The starting design is an 87-residue minibinder that lays a five-stranded sheet across helices of its target, the ferritin-like metal-binding protein YciE from Planosporangium.

Target sequence: MAIQGPADLFVQELSGVYDSQKKTTEWKGEVVNQVRDANVQQLIRTEQQQGQQLVRNLESCFQALGTQPQDVRCLATDGMRTEYQKFMGQNPPPETVDMATLNLMVKAGNYERGCYTNLVDMAMAMGETRCAQILQTNLVMMDESKGRVERTGHEMRQRMMATA

Starting binder sequence: MEKRRAKFYLIYLNKRNARDRKIKTIDLKVDKKELKKIIKKIIKEVEETGDDFDVEVSTDDDDFIFVQIMFDTGDKLVTYVIQYYID

This is the structural model for those sequences.
């Protein structure tokens, strides 16, 4: 589809983060049983639940716009998943799987937060106030997710150092 | 009657500058009856402003509740977000 102005860019980027959020939420469901640390497992379950709500909120944005998500494949998200798959193919020990999983959650979450930051600003500039409110909610939820993921990773690393 | 973590966000967006935003967060432990009372009180306060508002509610089977109340005061876009966790 051709881009003919800022509104087309907005819908395309909204569709991109929609694809990203669906994929990262699905990925959490796939990996939760491969992670050994109980705190990391619980984090993944919490973040998967949050991800499901983030996706529903994005669907509300499309409804507010009166449009459907475009068929957009988020290549950045695919790349991060491919890197994770390559790591898993190296037969890593369980503690490194836990760390690599948290590392991907940080990277993917920061990518998505960047998308929401831009989308809120674009929605406001376009006068799409309902979308702006919904996207700001998602950004707040992603900020909270960042805190949870980073704290869990920090605490796991501290436990590993205490036992070294 | 089990009390669980509820997180409340109050989000203000300035219509002239999206970077000028305020976010207030409150954590409470409440059961579902207390949560329902709080949500009803918030809706009543919003109704008393006279501004048009929308409410979106999402629930999972057992214990995840998400409520979003959105309205426009003219100068600011205001959102109440309530999350009720299974944790």
């Amino acid at each position: 589809m051709a881009i003919q102005g800022p509104a087309d860019l907005f819908v395309q980027e909204l569709s991109g983060v929609y694809d990203s959020q669906k994929k990262t939420t699905e990925w959490k469901g796939e990996v939760v049983n491969q992670v050994r640390d109980a705190n990391v497992q619980q984090l993944i379950r919490t973040e998967q639940q949050q991800g499901q709500q983030l996706v529903r909120n994005l669907e509300s944005c499309f409804q507010a716009l009166g449009t459907q998500p475009q068929d957009v494949r988020c290549l950045a998200t695919d790349g991060m998943r491919t890197e994770y798959q390559k790591f898993m193919g190296q037969n890593p020990p369980p503690e490194t799987v836990d760390m690599a999983t948290l590392n991907l959650m940080v990277k993917a979450g920061n990518y998505e937060r960047g998308c929401y930051t831009n989308l809120v600003d674009m929605a406001m500039a376009m006068g799409e106030t309902r979308c702006a409110q919904i996207l700001q909610t998602n950004l707040v939820m992603m900020d909270e997710s960042k805190g949870r993921v980073e704290r869990t990773g920090h605490e796991m690393r501290q436990r590993m150092m205490a036992t070294a | 009657m089990e009390k669980r973590r509820a997180k409340f966000y109050l989000i203000y967006l300035n219509k002239r500058n999206a970077r000028d935003r305020k976010i207030k967060t409150i954590d409470l432990k409440v059961d579902k009856k207390e949560l329902k009372k709080i949500i009803k009180k918030i809706i009543k306060e919003v109704e008393e402003t006279g501004d048009d508002f929308d409410v979106e509610v999402s629930t999972d089977d057992d214990d995840f509740i998400f409520v979003q109340i959105m309205f426009d005061t003219g100068d600011k876009l205001v959102t109440y977000v309530i999350q009720y966790y299974i944790d």

Binder strands 1 and 2 cover the target's Met124, Gln136, Val140 and Glu144, while strands 3 to 5 reach from Gln49 and Gln53 across to Arg130 and Gln133. Every structure here, and every gain, loss or tie, is a computational estimate rather than a measurement. Each trial edits the best design so far. Edited residues are the binder's, and the partners they contact are the target's.

## Trial 1

What do E56Q, M70K and L77Y do, given that Glu56 hydrogen-bonds to Ser60, Met70 lies against Arg130, Gln133 and Ile134, and Leu77 covers Met124, Thr129 and Gln133?

They are predicted to diminish binding sharply and are dropped. Tyr77 keeps the same partners, but Gln56 has none and Lys70 retains only Gln133. A positive lysine probably suits the neighborhood of target Arg130 poorly.

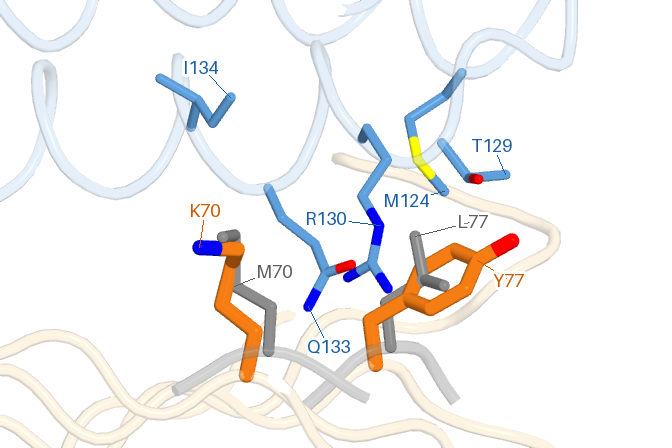
L77Y and M70K near target Met124, Arg130, Gln133 and Ile134, with old side chains gray, new ones orange and target residues blue. Only one of the repeated predictions is pictured each time, with dashes for its possible hydrogen bonds; only those that persist from model to model count as bonds in the text.

## Trial 2

How do L13M, D60E and M70Q fare? Leu13 rests on Met124 and Gln136, Asp60 grazes Gln49, Gln52 and Arg56, and Met70 spans Arg130, Gln133 and Ile134.

The set is computed to be unfavorable and is discarded. Met13 adds Ala132 and Gln133, and Glu60 forms a salt bridge with Arg56. Gln70, like lysine, loses Arg130 and Ile134, suggesting that this patch prefers a nonpolar side chain.

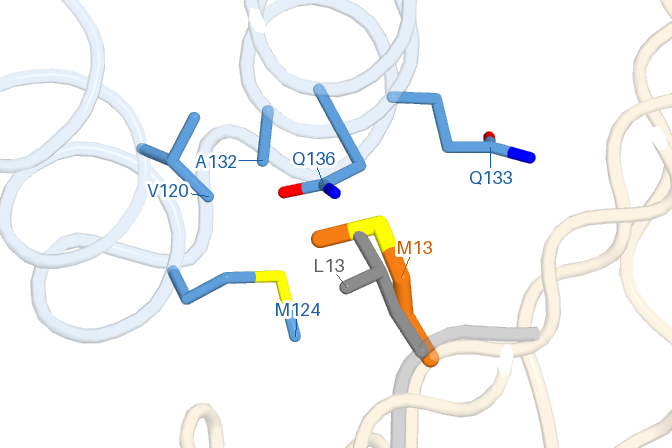
L13M beside target Met124, Ala132, Gln133 and Gln136.

## Trial 3

What follows from K15Q and F66T, when loop residue Lys15 skims Met124 and Phe66, on strand 4, contacts Gln53, Asn57, Thr137 and Met141?

The pair is predicted to be harmless but no better, and is not kept. Gln15 stays peripheral, and Thr66 holds only Gln53. New hydrogen bonds from binder Glu56 to Gln53 and binder Gln68 to Asn57 may offset the missing ring.

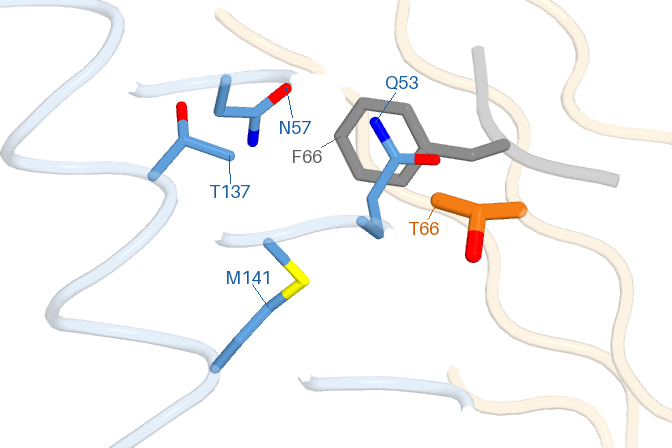
F66T beside target Gln53, Asn57, Thr137 and Met141.

## Trial 4

What about F64Y and Q83E? Phe64 leans on Gln49 and Gln53, while Gln83, on strand 5, hydrogen-bonds to Gln50 and touches Met141.

The result is predicted to bind more tightly and becomes the best design so far. Tyr64 adds Gln50 to its partners, and Glu83 keeps both contacts. Tyrosine's polar tip may suit these glutamines, and glutamate is a good hydrogen-bond acceptor, but either edit could be responsible.

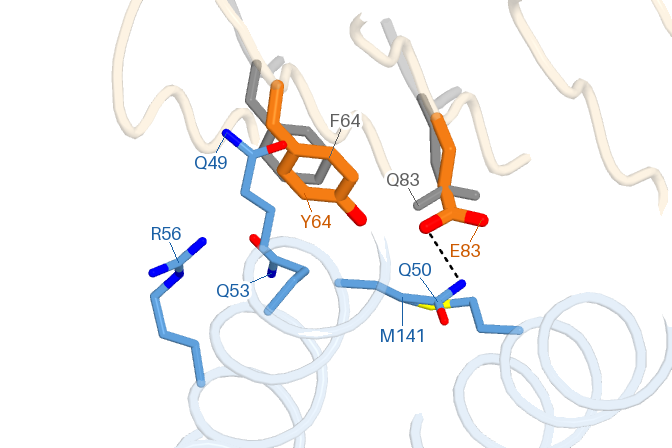
F64Y and Q83E among target Gln49, Gln50, Gln53 and Met141.

## Trial 5

How does the design respond to Y64S, F66H and V81Y? Tyr64 covers Gln49, Gln50 and Gln53, Phe66 spans Gln53, Asn57, Thr137 and Met141, and Val81 sits on Thr137.

These edits are predicted to destabilize the complex greatly and are left behind. Tyr81 gains Met141, but Ser64 has no lasting contact and His66 keeps just Gln53. Losing the coverage of two neighboring rings probably outweighs that gain.

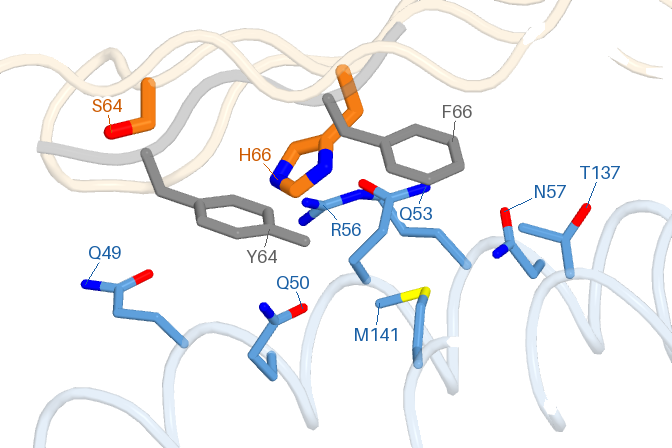
F66H and Y64S near target Gln49, Gln50, Gln53 and Met141.

## Trial 6

What comes of A18L, F71Y and I86K? In the best design so far, loop residue Ala18 only brushes Asp121, Phe71 brushes Gln133, and loop residue Ile86 brushes Gln42 and Thr46.

The trio is predicted to boost binding and is carried forward. Leu18 settles on Met124, a natural nonpolar pairing, while Tyr71 and Lys86 make backbone hydrogen bonds to Gln133 and Thr46, respectively. Firmer edges may explain the gain, though no edit is tested alone.

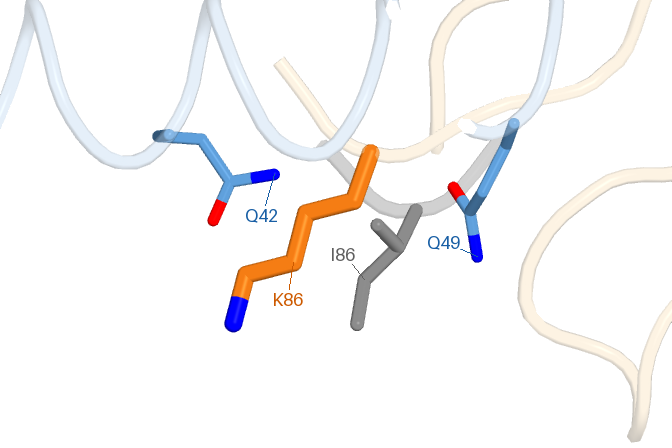
I86K near target Gln42 and Gln49.

## Trial 7

Where do I11F and S58A lead, with Ile11 on strand 1 against Gln136 and Val140, and Ser58 on strand 3 hydrogen-bonded to Gln53 and Arg56?

The variant is predicted to bind more weakly and is set aside. Phe11 adds Thr137, while Ala58 loses both hydrogen bonds. Binder Arg21 and Ile23 also lose their holds on Gln136 and Val140, so the bulky ring may be crowding its neighbors.

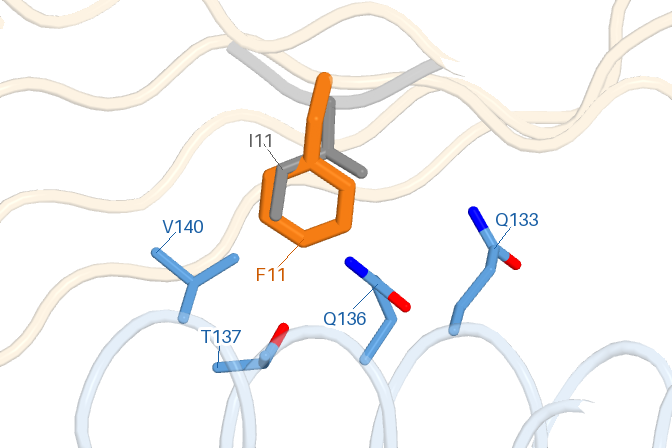
I11F beside target Gln136, Thr137 and Val140.

## Trial 8

What is the effect of Y12D and F66A, when Tyr12 has no regular partner and Phe66 now rests on Gln53, Thr137 and Met141?

The pair is predicted to be harmful and is dropped. Asp12 also lacks a partner, and Ala66 only grazes Gln53 and Met141. Reduced packing may contribute, but Thr66 was tolerated, so an effect of Asp12 on the binder's own sheet is also possible.

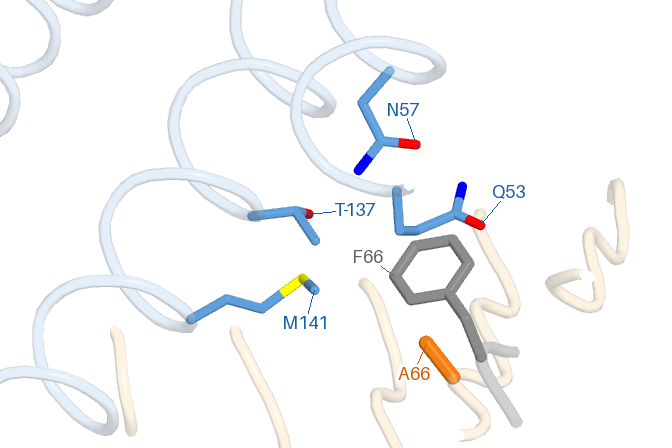
F66A beside target Gln53, Thr137 and Met141.

## Trial 9

How do L13G and Q68T turn out? Leu13 nestles among Met124, Ala132 and Gln136, and Gln68 lies on Thr137.

They are computed to be strongly unfavorable and are not kept. Gly13 loses all three partners, and Thr68 scarcely reaches Thr137. Glycine probably leaves a nonpolar patch uncovered and may also loosen strand 1.

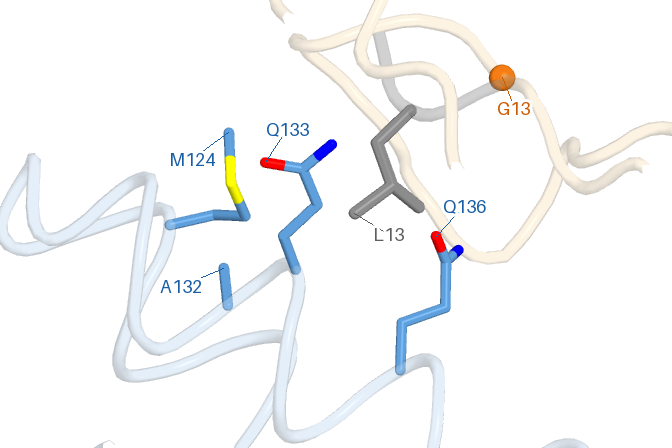
L13G beside target Met124, Ala132 and Gln136.

## Trial 10

What happens with N17D, T59D and T79S, where Asn17 and Thr59 have no consistent partners and Thr79, on strand 5, hydrogen-bonds to Gln133?

Predicted binding is essentially unchanged, and the best design so far stands. Neither aspartate engages the target, and Ser79 preserves the hydrogen bond, so a small hydroxyl side chain seems sufficient there.

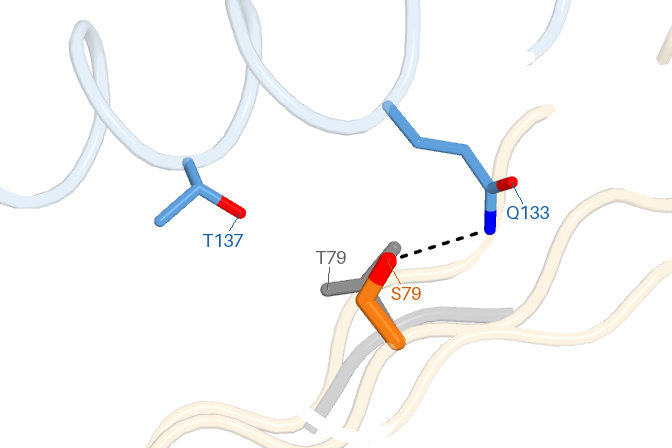
T79S beside target Gln133 and Thr137.

## Trial 11

What do I23M, F66H and L77M bring? Ile23 touches Val140, Phe66 meets Gln53, Thr137 and Met141, and Leu77 covers Met124, Thr129 and Gln133.

This variant is predicted to bind far more weakly and is discarded. Both methionines keep the old partners, but His66 misses Thr137, and binder Tyr64 and Gln68 lose Gln53 and Thr137, respectively. Histidine may disturb packing along strand 4, although it is never tried alone.

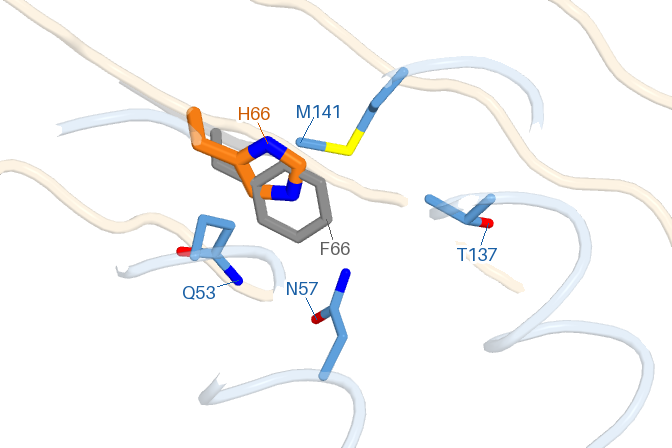
F66H beside target Gln53, Thr137 and Met141.

## Trial 12

How does the complex take Y9I, Y64F and F66G? Tyr9 lies on Val140, Tyr64 on Gln49, Gln50 and Gln53, and Phe66 on Gln53, Thr137 and Met141.

The edits are predicted to destabilize it and are dropped. Ile9 adds Glu144, Phe64 trades Gln53 for Thr46, and Gly66 hardly meets the target. Weaker coverage of Gln53 and a more flexible strand are plausible causes.

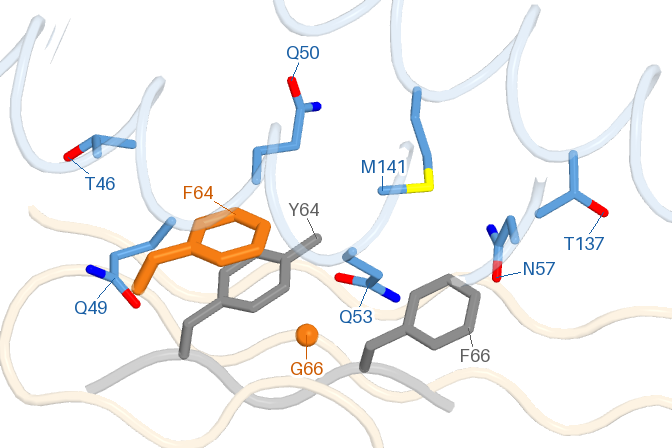
Y64F and F66G near target Thr46, Gln49, Gln50 and Gln53.

## Trial 13

What results from R21A, I23L and Y64F? On strand 2, Arg21 forms a salt bridge with Asp121 and a hydrogen bond with Gln136, and Ile23 touches Val140; on strand 4, Tyr64 covers Gln49, Gln50 and Gln53.

The set is predicted to be very harmful and is not adopted. Leu23 keeps Val140, but Ala21 loses both polar links and Phe64 retains only Gln49. Loosening two separate parts of the interface probably accounts for the drop.

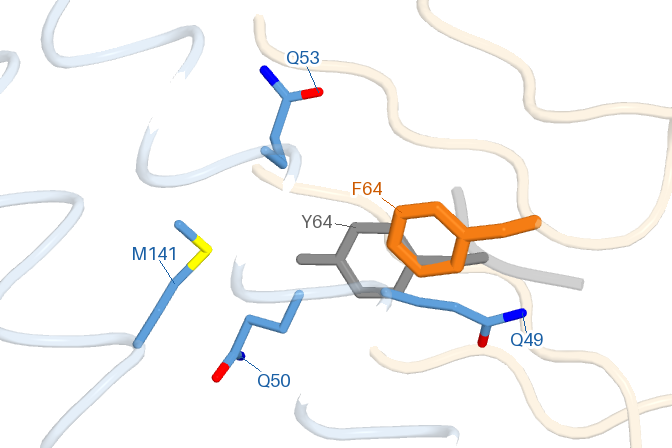
Y64F beside target Gln49, Gln50 and Gln53.

## Trial 14

How do D63T and T79K compare, given that Asp63 skims Gln49 and Thr79 hydrogen-bonds to Gln133?

They are predicted to diminish binding and are set aside. Thr63 stays marginal, while Lys79 lies against Gln133 and bonds to Thr137 instead. Binder Ile11 loses Val140, and binder Leu13 loses Met124 and Gln136, hinting that the long lysine shifts strand 1's seating.

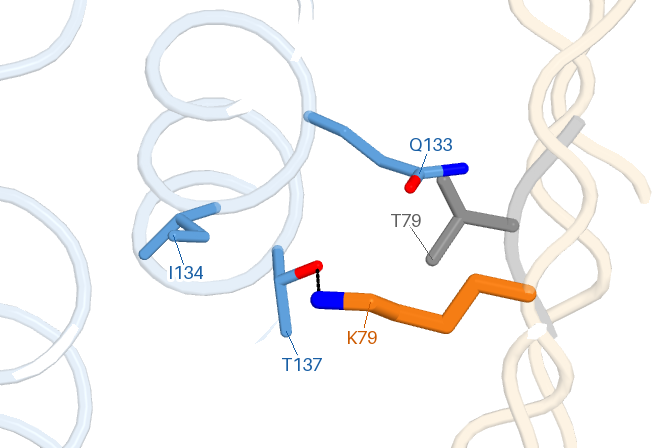
T79K beside target Gln133, Ile134 and Thr137.

## Trial 15

And T79Y with Y85W? Thr79 bonds to Gln133, while Tyr85, on strand 5, rests against Thr46 and Arg148 and hydrogen-bonds to the latter.

The pair is computed to be highly unfavorable and is dropped. Tyr79 contacts Gln133 and Gln136 and bonds to the Gln133 backbone; Trp85 keeps its packing but loses the hydrogen bond. Binder Ile11 and Leu13 each lose a partner, again suggesting crowding from position 79.

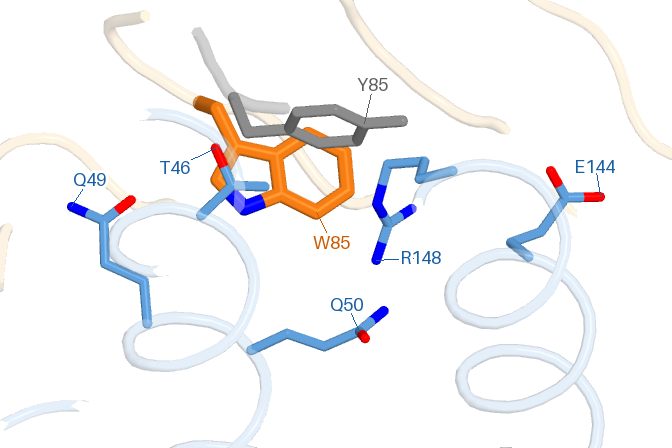
Y85W beside target Thr46 and Arg148.

## Trial 16

What do Y9E, R21V and F66T change, when Tyr9 sits on Val140, Arg21 links to Asp121 and Gln136, and Phe66 spans Gln53, Thr137 and Met141?

They are predicted to diminish binding severely and are discarded. Glu9 brings a negative charge close to target Glu144, Val21 merely leans on Gln136, and Thr66 hydrogen-bonds to Gln53. Since Thr66 was tolerated earlier, repulsion and the missing salt bridge are the likelier causes.

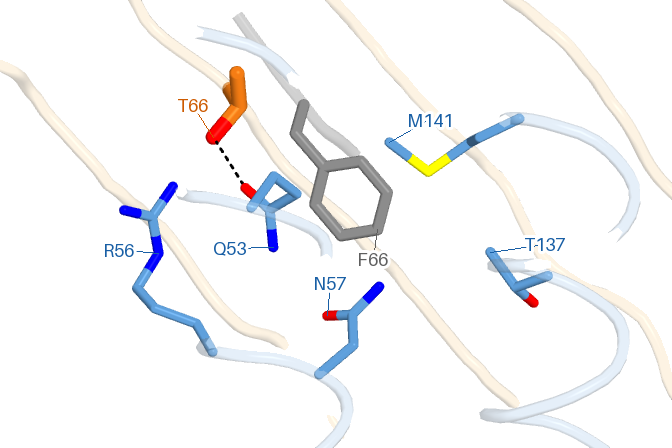
F66T beside target Gln53, Thr137 and Met141.

## Trial 17

What follows Y9F, L18M and D87Y, with Tyr9 on Val140, Leu18 on Met124, and terminal Asp87 just brushing Gln42?

The edits are computed to be neutral and are not carried forward. Phe9 adds Glu144, Met18 adds Asp121 and Ala125, and Tyr87 stays peripheral, while binder Tyr85 loses its hydrogen bond to Arg148. Similar nonpolar side chains seem to serve about equally at 9 and 18.

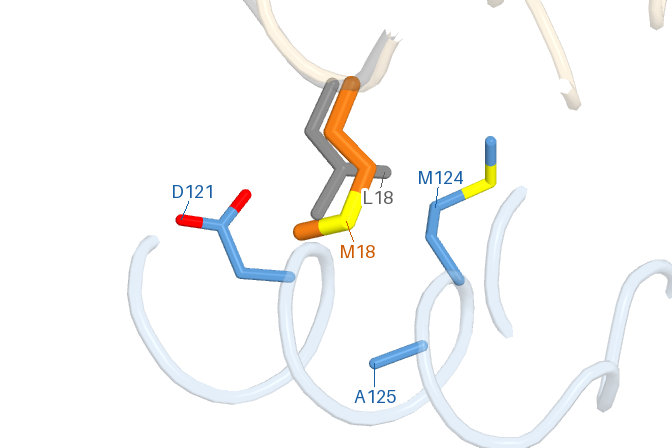
L18M beside target Asp121, Met124 and Ala125.

## Trial 18

How do R21K and S58A fare, where Arg21 engages Asp121 and Gln136, and Ser58 hydrogen-bonds to Gln53 and Arg56?

They are predicted to be harmless, with no gain, and are not kept. Lys21 keeps the Gln136 hydrogen bond without the salt bridge, and Ala58 only brushes its partners. The salt bridge and serine's bonds thus look dispensable, which points to Phe11 in trial 7 and the lost Gln136 bond in trials 13 and 16.

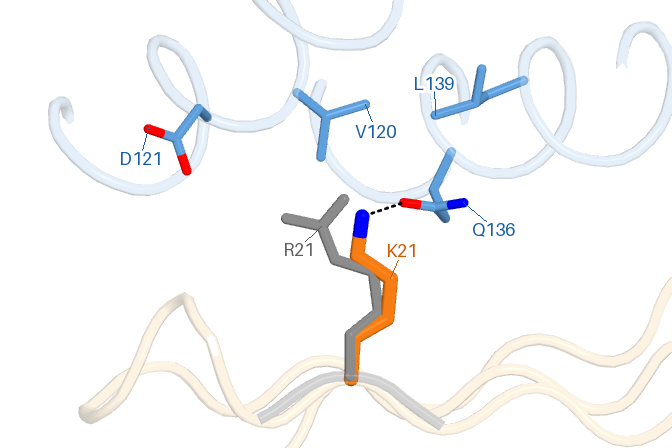
R21K beside target Asp121 and Gln136.

## The final design

The overall best comes from trial 6 and carries A18L, F64Y, F71Y, Q83E and I86K. It is predicted to bind more tightly than the starting design, with a confidently modelled interface.

Final binder sequence: MEKRRAKFYLIYLNKRNLRDRKIKTIDLKVDKKELKKIIKKIIKEVEETGDDFDVEVSTDDDDYIFVQIMYDTGDKLVTYVIEYYKD

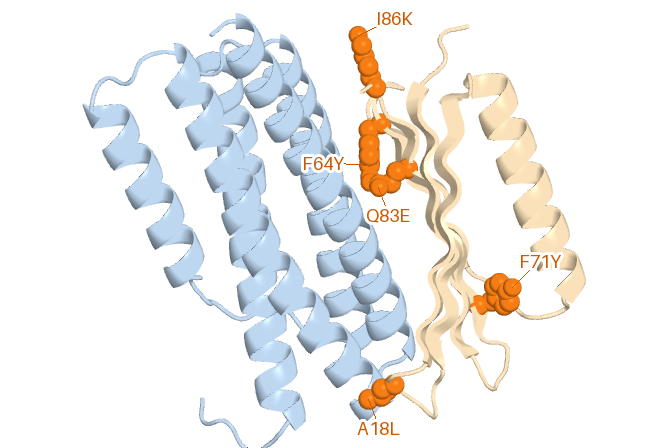
The whole final complex, with the target pale blue, the binder pale orange and side chains that differ from the start as orange spheres.

## What this target wants

Because edits come in groups, each preference is an inference. The predictions favor nonpolar cover for the target's Met124, Ile134 and Val140, supplied by binder Leu13, Leu18, Leu77, Met70, Ile11, Ile23 and an aromatic ring at 9. They favor binder Tyr64 and Glu83 against the target's glutamine cluster, with Phe66 reaching Thr137 and Met141, although threonine can stand in there.

Among polar contacts, they favor a long, positive hydrogen-bond donor at binder position 21 for target Gln136, and threonine or serine at 79 for Gln133. Backbone bonds from binder positions 71 and 86 also accompany a predicted gain.

They disfavor bulk at binder positions 11 and 79, polar replacements for Met70, and a negative charge at 9 near target Glu144. Designs with glycine at 13, serine at 64, or histidine, alanine or glycine at 66 are also predicted to bind more weakly.